Substitutions in a minibinder against a MarR family regulator

Target, a MarR family winged helix-turn-helix transcriptional regulator from Thermotogaceae: MNESSILKKFFMVQRLQFQILHKELEKHGIHPGQPPMLMIVANHEGITQNRIAEELNVKPATVAIMLRRMERAGLIRREQDEKDRRLQRVYLTEKGKLYCDFLKQHSQSMETVITKGFTDPEKKQLESFLSRIITNLENHLRGEVND

Starting design, a 94-residue minibinder: SDPVLAVQIAHYIQRKQLKKGENETLDALVAPHQEEVAALREAAGGKDTPELRAALEAAEERVIAKMNAIESEFAEPFYELDISSADKLIDILS

Folding the sequences together gives this model.
């Protein structure tokens, strides 16, 4: 049976991007469990432990252990809320901000890596094809594609 | 049937099940850790001693090590999935 080379290539591209990210995390001493928490705090500095637990879909007490791990690594700091001293709010340290910047820069650099050696017309054509694929899939989800 | 679509569905289900299993496994660390902490504080009689502080730090290091191990274990299949594994799944599903 012939395989669709387009879908197989999407799968391979995604897998290779994840492998590259894993190697970069190892080079910078970032444990694979840390990026989701770091990005949540980066987007919502001052976030509470309970709110993080909702975002990650784990128990608040599990988040407490995760936060302690990141605090010991120097990535976050916690402050008592001035108006409700039972609440602790989570912030990035300068080291935590640098790690988040690294994760963002890695994402941006992958665009360049993926298209290395492409001409400007080839990049535009690829973007156009990908946009058409996205539109076809969006239409399929809405049930607007004729059988 | 579409064997490439079947592989994509299997991969999506595997990733979703791995994430659910990871979260459940991480949450399972909580009660034993809390029980250990409570026992250590009871043995100290409510006193804040250097011995208690050292024992609490050791317990914390152990639960963090377990958390790290769980997260690494659930990341490993993600890194080992390759084109050969996808072809095997296609064969099984077809």
């Amino acid at each position: 049976m012939n395989e669709s080379s387009i879908l197989k290539k999407f799968f391979m591209v995604q897998r290779l991007q994840f492998q590259i990210l894993h190697k970069e995390l190892e080079k910078h001493g970032i444990h694979p469990g840390q990026p989701p928490m770091l990005m949540i705090v980066a987007n919502h500095e001052g976030i509470t432990q309970n709110r993080i637990a909702e975002e990650l879909n784990v128990k608040p007490a599990t988040v407490a252990i995760m936060l302690r791990r990141m605090e010991r690594a120097g990535l976050i700091r916690r402050e008592q809320d001035e108006k409700d001293r039972r609440l602790q709010r989570v912030y990035l340290t300068e080291k935590g901000k640098l790690y988040c910047d690294f994760l963002k820069q890695h994402s941006q650099s992958m665009e360049t890596v993926i298209t290395k050696g492409f001409t400007d017309p080839e990049k535009k054509q690829l973007e156009s094809f990908l946009s058409r694929i996205i539109t076809n899939l969006e239409n399929h989800l809405r049930g607007e594609v004729n059988d | 049937s579409d064997p490439v679509l079947a592989v994509q569905i299997a991969h999506y289900i595997q990733r979703k099940q791995l994430k659910k299993g990871e979260n459940e496994t991480l949450d399972a660390l909580v009660a034993p850790h809390q029980e250990e902490v409570a026992a250590l504080r009871e043995a100290a009689g409510g006193k804040d001693t250097p011995e208690l502080r050292a024992a609490l730090e050791a317990a914390e290091e152990r639960v963090i090590a377990k958390m790290n191990a769980i997260e690494s274990e659930f990341a490993e299949p993600f890194y080992e999935l390759d084109i050969s594994s996808a072809d095997k799944l296609i064969d099984i599903l077809s």

The site spans several parts of the target. Binder helix 1 meets the loop at target N57 to K59 and the helix beyond it, at A61 and T62. Binder helix 2 runs across the target's hydrophobic I65 and M66 and basic R68, R69 and R72, passes its H31, and continues along the target helix bearing K8, F11, R15, F18 and H22. All structures and binding outcomes here come from computation, and none is measured. Each variant is made from the working design, the best so far, and compared with it.

L26N is predicted to leave the binder holding the target far less tightly. L26, in helix 1, only grazes target T62 and M66, and with asparagine there the complex cannot be modelled reliably. So light a contact hardly explains the loss, though a polar amide may be poorly tolerated beside the methionine or may weaken the binder's helix.

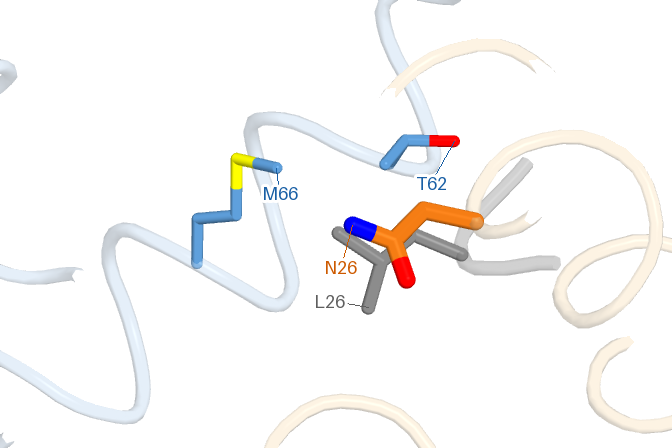
L26N beside target T62 and M66, with the old side chain in gray, the new one in orange and target residues in blue. In every panel, a dashed line is a polar contact in that particular model; the text follows the consensus of the predictions, so the two can differ.

The D27S variant's predicted affinity sinks far below that of the working design. D27, also in helix 1, rests against target V58 and K59 and hydrogen-bonds to T62 and the K59 backbone. The serine version has no dependable placement on the target. Serine is shorter and uncharged, and probably cannot bridge the loop and helix as a carboxylate does.

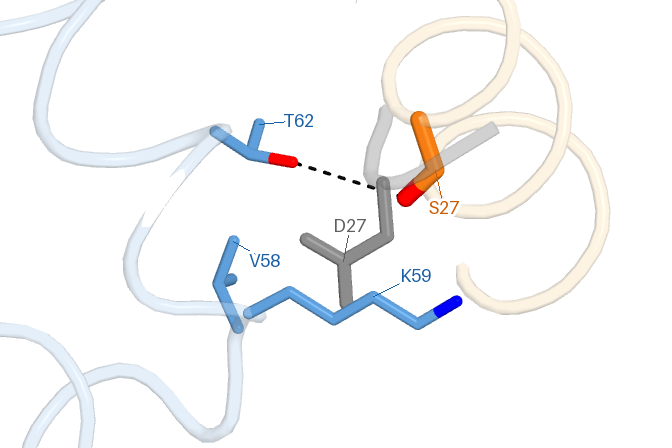
D27S with target V58, K59 and T62.

The binder bearing N68L+E71D underperforms the working design by a wide margin in the prediction. Both helix 2 residues lie against target H31 and hydrogen-bond with it. Both also engage target R69, N68 by a hydrogen bond and E71 by a salt bridge. The variant's pose is uncertain. Leucine has no polar side-chain group and aspartate has less reach than glutamate, so either change could be responsible.

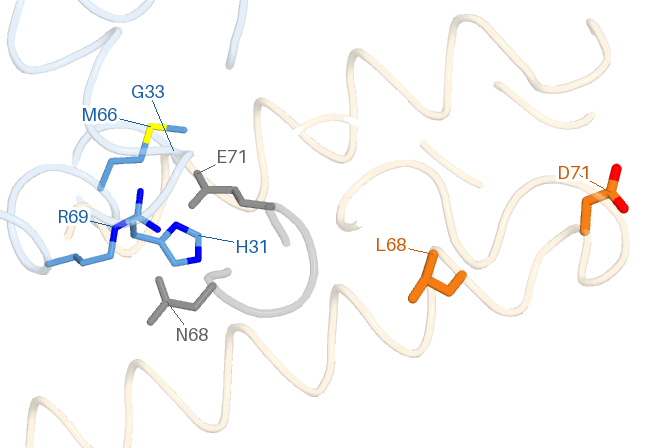
N68L+E71D laid onto the earlier design's pose, with target H31, G33, M66 and R69.

All told, the V30R+E60Q variant is expected to bind much more weakly. V30 in helix 1 sits against target A61 and T62, while E60 in helix 2 forms salt bridges with target R68 and R72. No trustworthy complex emerges after the change. Arginine may crowd the valine's place, and both substitutions make the binder more positive opposite a basic surface, but their effects cannot be separated.

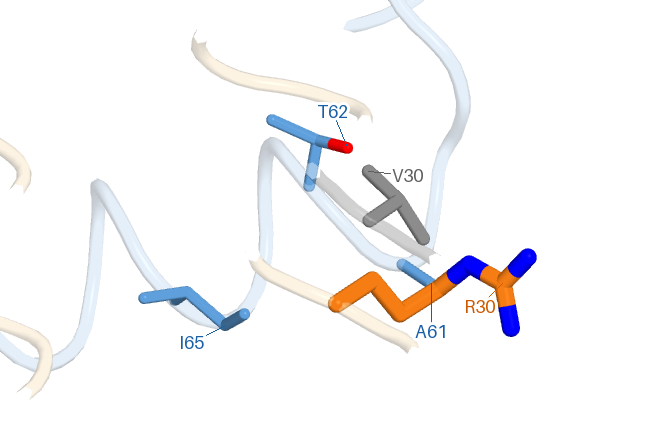
V30R with target A61, T62 and I65.

P77L+I83D leaves the binder with tighter predicted binding. Position 77 in helix 2 has no lasting target contact as either residue. Farther along, I83 lies against target K8 and M12, whereas D83 just brushes target R15. These contacts do not explain the gain. Removing a proline may steady the helix, and an acid may suit the basic surroundings. Both substitutions enter the working design.

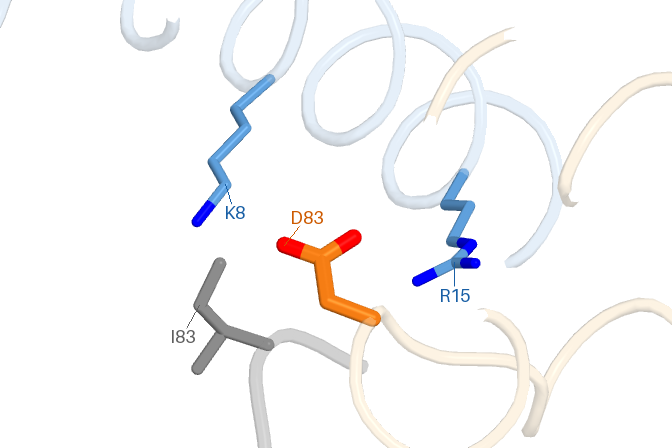
I83D with target K8 and R15, the old binder laid onto the new pose.

The V7A+E71A variant's computed affinity falls far below the working design's. In helix 1, A7 keeps the valine's contact with target F11 and adds target L7, while binder Q34 now meets target A61. In helix 2, E71 had rested on target G33 and paired with R69; alanine only skims G33. The missing salt bridge is the likelier cause, although the pair does not isolate it.

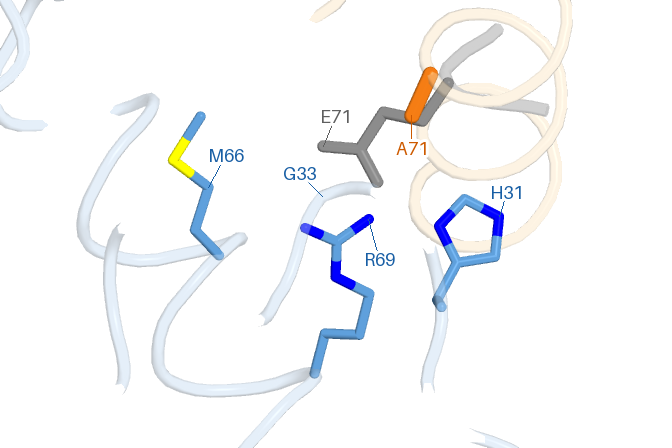
E71A with target H31, G33, M66 and R69.

The binder bearing R15H performs about like the working design in the model. Binder R15, in helix 1, hydrogen-bonds to target Q14, and histidine makes no persistent contact in its place. That bond appears to contribute little, as is common for polar contacts that compete with water. The working design keeps its arginine.

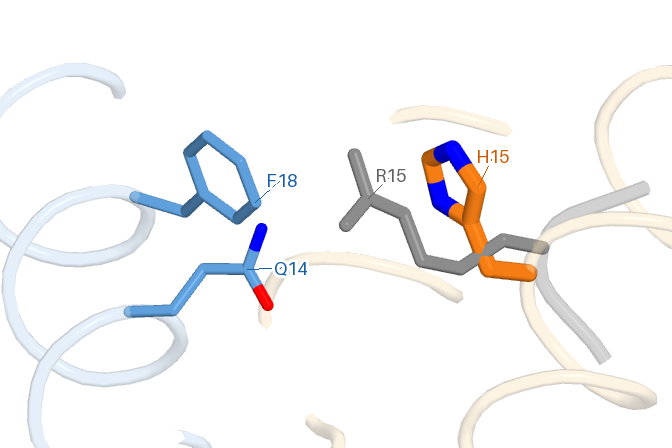
Binder substitution R15H with target Q14 and F18.

Overall, the E76L+Y79F variant is predicted to bind about as well as the working design, and is not kept. Neither glutamate nor leucine at 76 engages the target steadily here. Also in helix 2, F79 preserves the tyrosine's packing against target F18 and H22 but loses its contacts with Q19. An aromatic ring seems sufficient at this position, even without the hydroxyl.

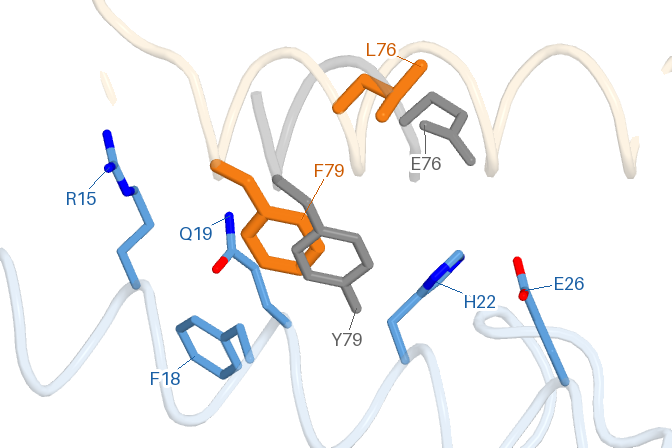
E76L+Y79F with target R15, F18, Q19, H22 and E26.

Q8M+S72P is expected to leave the binder attached far less tightly. Q8 in helix 1 touches target L7, and S72 in helix 2 hydrogen-bonds to target H31. The variant cannot be positioned with confidence. Proline removes the hydroxyl and interrupts backbone hydrogen bonding next to binder E71, which makes it a plausible culprit, though Q8M may contribute.

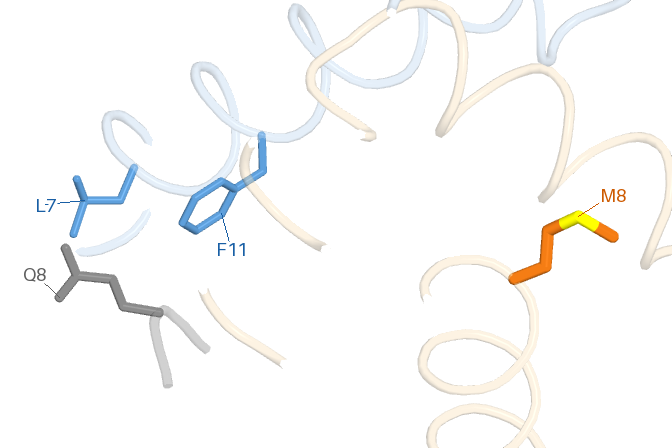
Q8M laid onto the earlier design's pose, with target L7 and F11.

The R15W+E60Y variant's modelled affinity drops below the working design's. W15 loses the hydrogen bond to target Q14. Y60 lies against target R68 and R72 and hydrogen-bonds to the R69 backbone, but gives up the glutamate's salt bridges. New packing elsewhere, of binder V30 and I64 on target I65 and binder Q34 on target A61, does not compensate. Since R15H shed the same hydrogen bond with little effect, the lost charge at 60 is the more likely explanation.

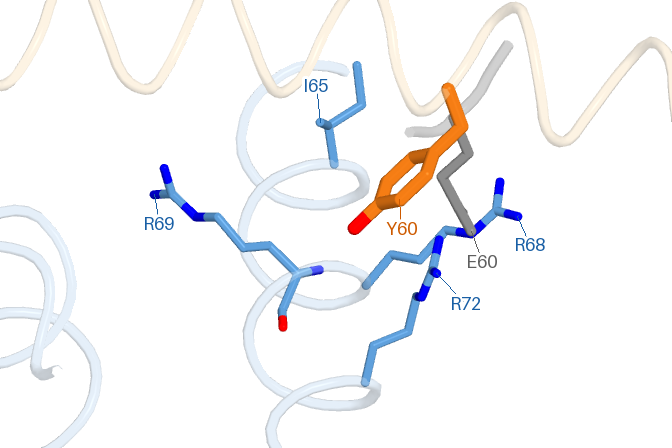
E60Y with target I65, R68, R69 and R72.

The binder bearing D27E+D82Q is computed to perform much like the working design. E27 retains its packing and backbone hydrogen bond at target K59 but lets go of V58 and T62. In helix 2, position 82 trades a glancing contact with target R15 for packing on F18. The pose shifts: binder D83 bonds to target Q19, and binder A86 and D87 engage target R15, while binder H11 leaves target F11 and binder N23 loses its bond to target L56. Gains and losses may cancel, and neither substitution is kept.

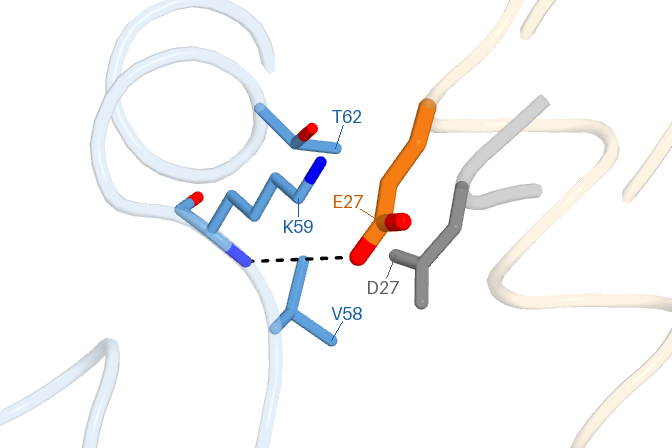
D27E with target V58, K59 and T62.

Taken together, I64V+E71M gives much weaker predicted binding. Both original helix 2 residues hold target R69, I64 through packing and E71 through a salt bridge, and the variant yields no reliable arrangement. Valine offers less surface, and methionine has roughly the length of glutamate without its charge. Both could loosen the hold on that arginine.

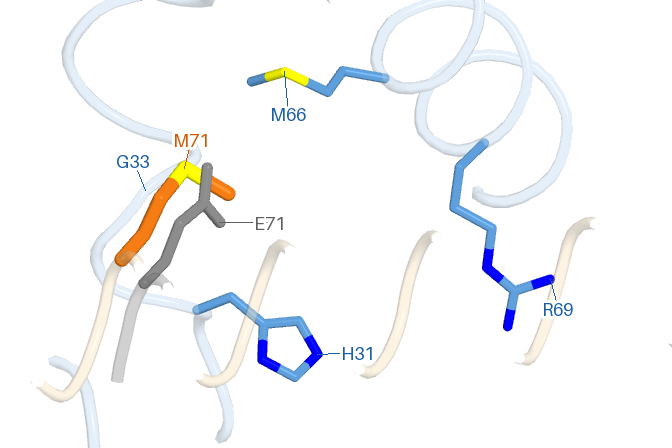
E71M with target H31, G33, M66 and R69.

E71R leaves the binder far less tightly bound in the prediction. It puts a positive side chain where glutamate had touched target G33 and paired with R69, and the bound pose becomes uncertain. Here position 71 is changed alone. Repulsion is a reasonable inference, and the paired losses with aspartate, alanine and methionine are consistent with a need for both negative charge and reach.

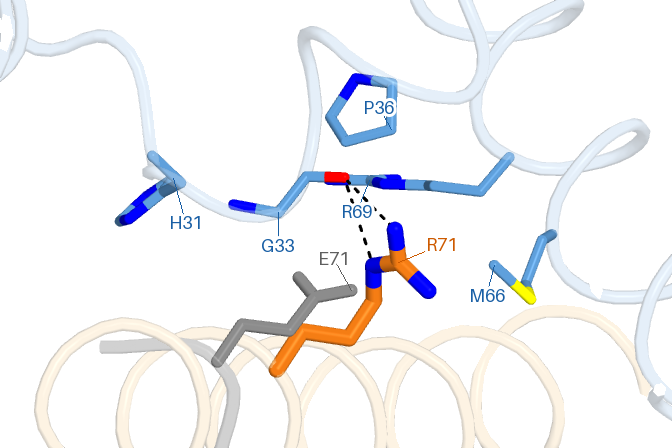
E71R with target H31, G33, P36, M66 and R69.

The L77K variant's predicted affinity rises above the working design's. Neither residue makes a sustained target contact, so the effect appears indirect. The pose moves, bringing hydrogen bonds from binder E76 and D83 to target H22 and Q19, respectively, and placing binder A86 against target R15, while binder H11 parts from target F11. Lysine, like leucine, suits a helix better than proline does, and it may be more comfortable facing solvent. K77 is carried forward.

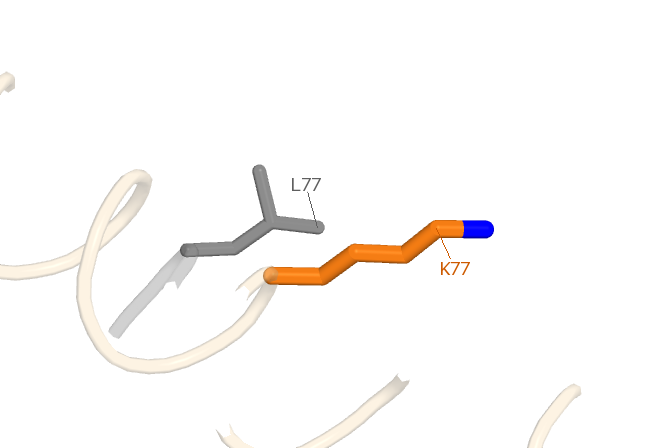
L77K, with no target residue near enough to be drawn.

The binder bearing Q14L+D83I outperforms the working design in the model. Binder position 14, in helix 1, has no stable target contact before or after. Restoring I83 keeps the packing on target R15 but removes the salt bridge to it and the hydrogen bond to Q19. Elsewhere, binder I90 reaches target R15, binder N68 loses its backbone bond to target H31, and binder E76 is no longer close to the like charge of target E26. Better packing, less repulsion or leucine's helical tendency could each help, so neither substitution earns the credit alone. Both are kept.

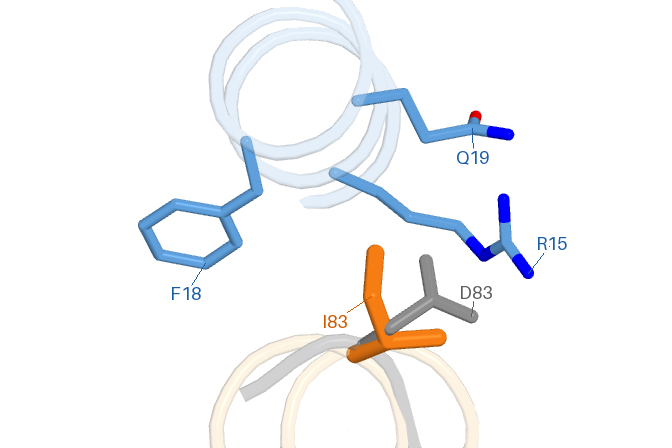
D83I with target R15, F18 and Q19.

All told, the E76D+D82P variant is predicted to bind far more weakly. E76 packs against and hydrogen-bonds to target H22, which the shorter D76 scarcely reaches. P82 meets target F11 and Q14, where D82 had met F18. Binder contacts return around target H31 and G33, but binder V4 loses target F11, and binder A86 and D87 lose their packing on target R15. Proline may distort this end of helix 2, though the shortened acid could share the blame.

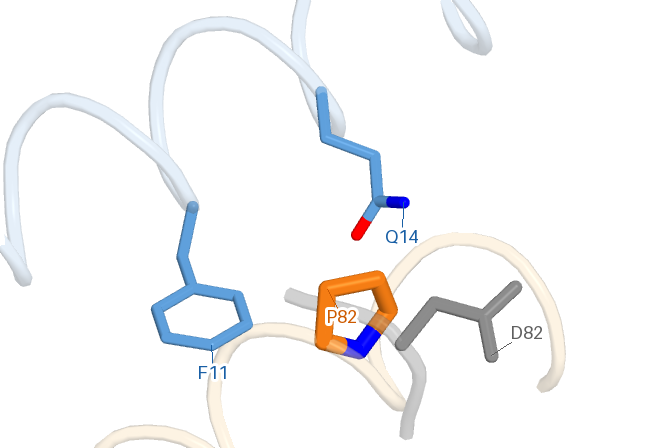
D82P with target F11 and Q14, the old binder laid onto the new pose.

L26F is expected to leave the binder holding the target less tightly. Phenylalanine presses against target T62 and M66, which leucine only grazed, and binder V30 gains target I65. However, binder E76 again approaches target E26. The added packing does not account for the decline; perhaps the ring strains the fit or brings about that repulsion. Alongside L26N, this suggests a preference for a medium-sized hydrophobic residue, and L26 stays.

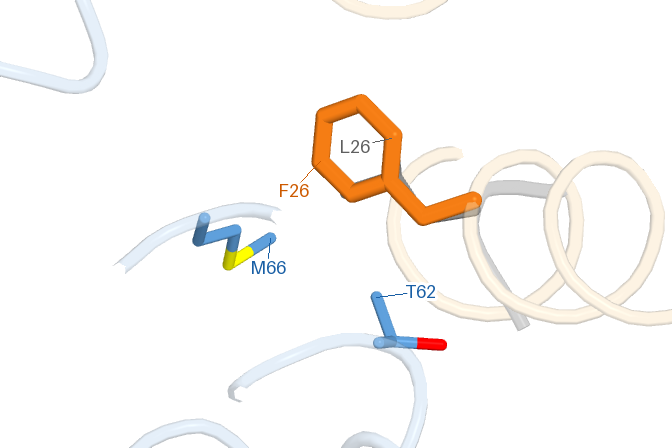
L26F with target T62 and M66.

The best design overall is the one reached with Q14L+D83I: SDPVLAVQIAHYILRKQLKKGENETLDALVAPHQEEVAALREAAGGKDTPELRAALEAAEERVIAKMNAIESEFAEKFYELDISSADKLIDILS

Its predicted binding is far stronger than the starting design's, and its interface is modelled with confidence. Because position 83 returns to isoleucine, the net change is Q14L+P77K, and neither new residue contacts the target steadily. Even so, the end of helix 2 now lies along the target's N-terminal helix, with binder L89, I90 and L93 all against target F11.

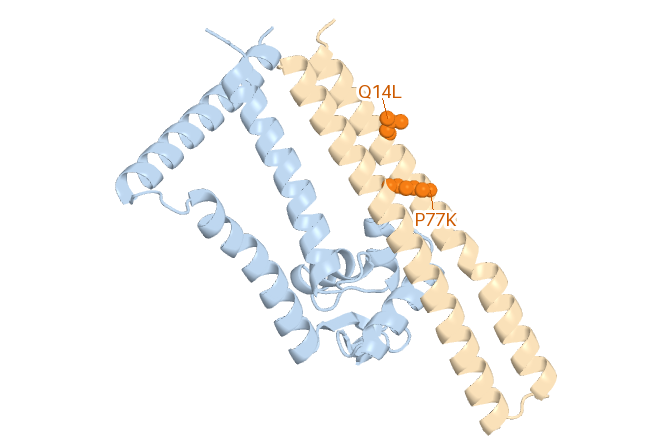
The final complex, with the target in pale blue, the binder in pale orange and side chains that differ from the start as orange spheres.

Against this target, the predictions favor acidic side chains facing the arginine cluster: binder E71 for target R69, and binder E60 and E61 for the R68 and R72 patch, with the firmest evidence at 71. At the target's N57 to K59 loop they favor a carboxylate at binder 27, beside the backbone-binding amide of N23. Binder L26, V30, V63, I64 and M67 supply hydrophobic surface along the target helix from A61 to R69, and binder N68 links target H31 and R69. Farther on, an aromatic ring at binder 79 covers target F18 and H22, binder D87 pairs with target R15, and binder I83, L89, I90 and L93 pack around target F11 and R15, although many of these positions are never varied.

The predictions also favor helix-friendly residues away from the interface, notably lysine at 77. They disfavor reversing the charge at 71, serine at 27, and a polar or bulky replacement at 26. On the weaker evidence of paired substitutions, they also argue against neutralizing E60 or E71, shortening E71, and placing proline within helix 2.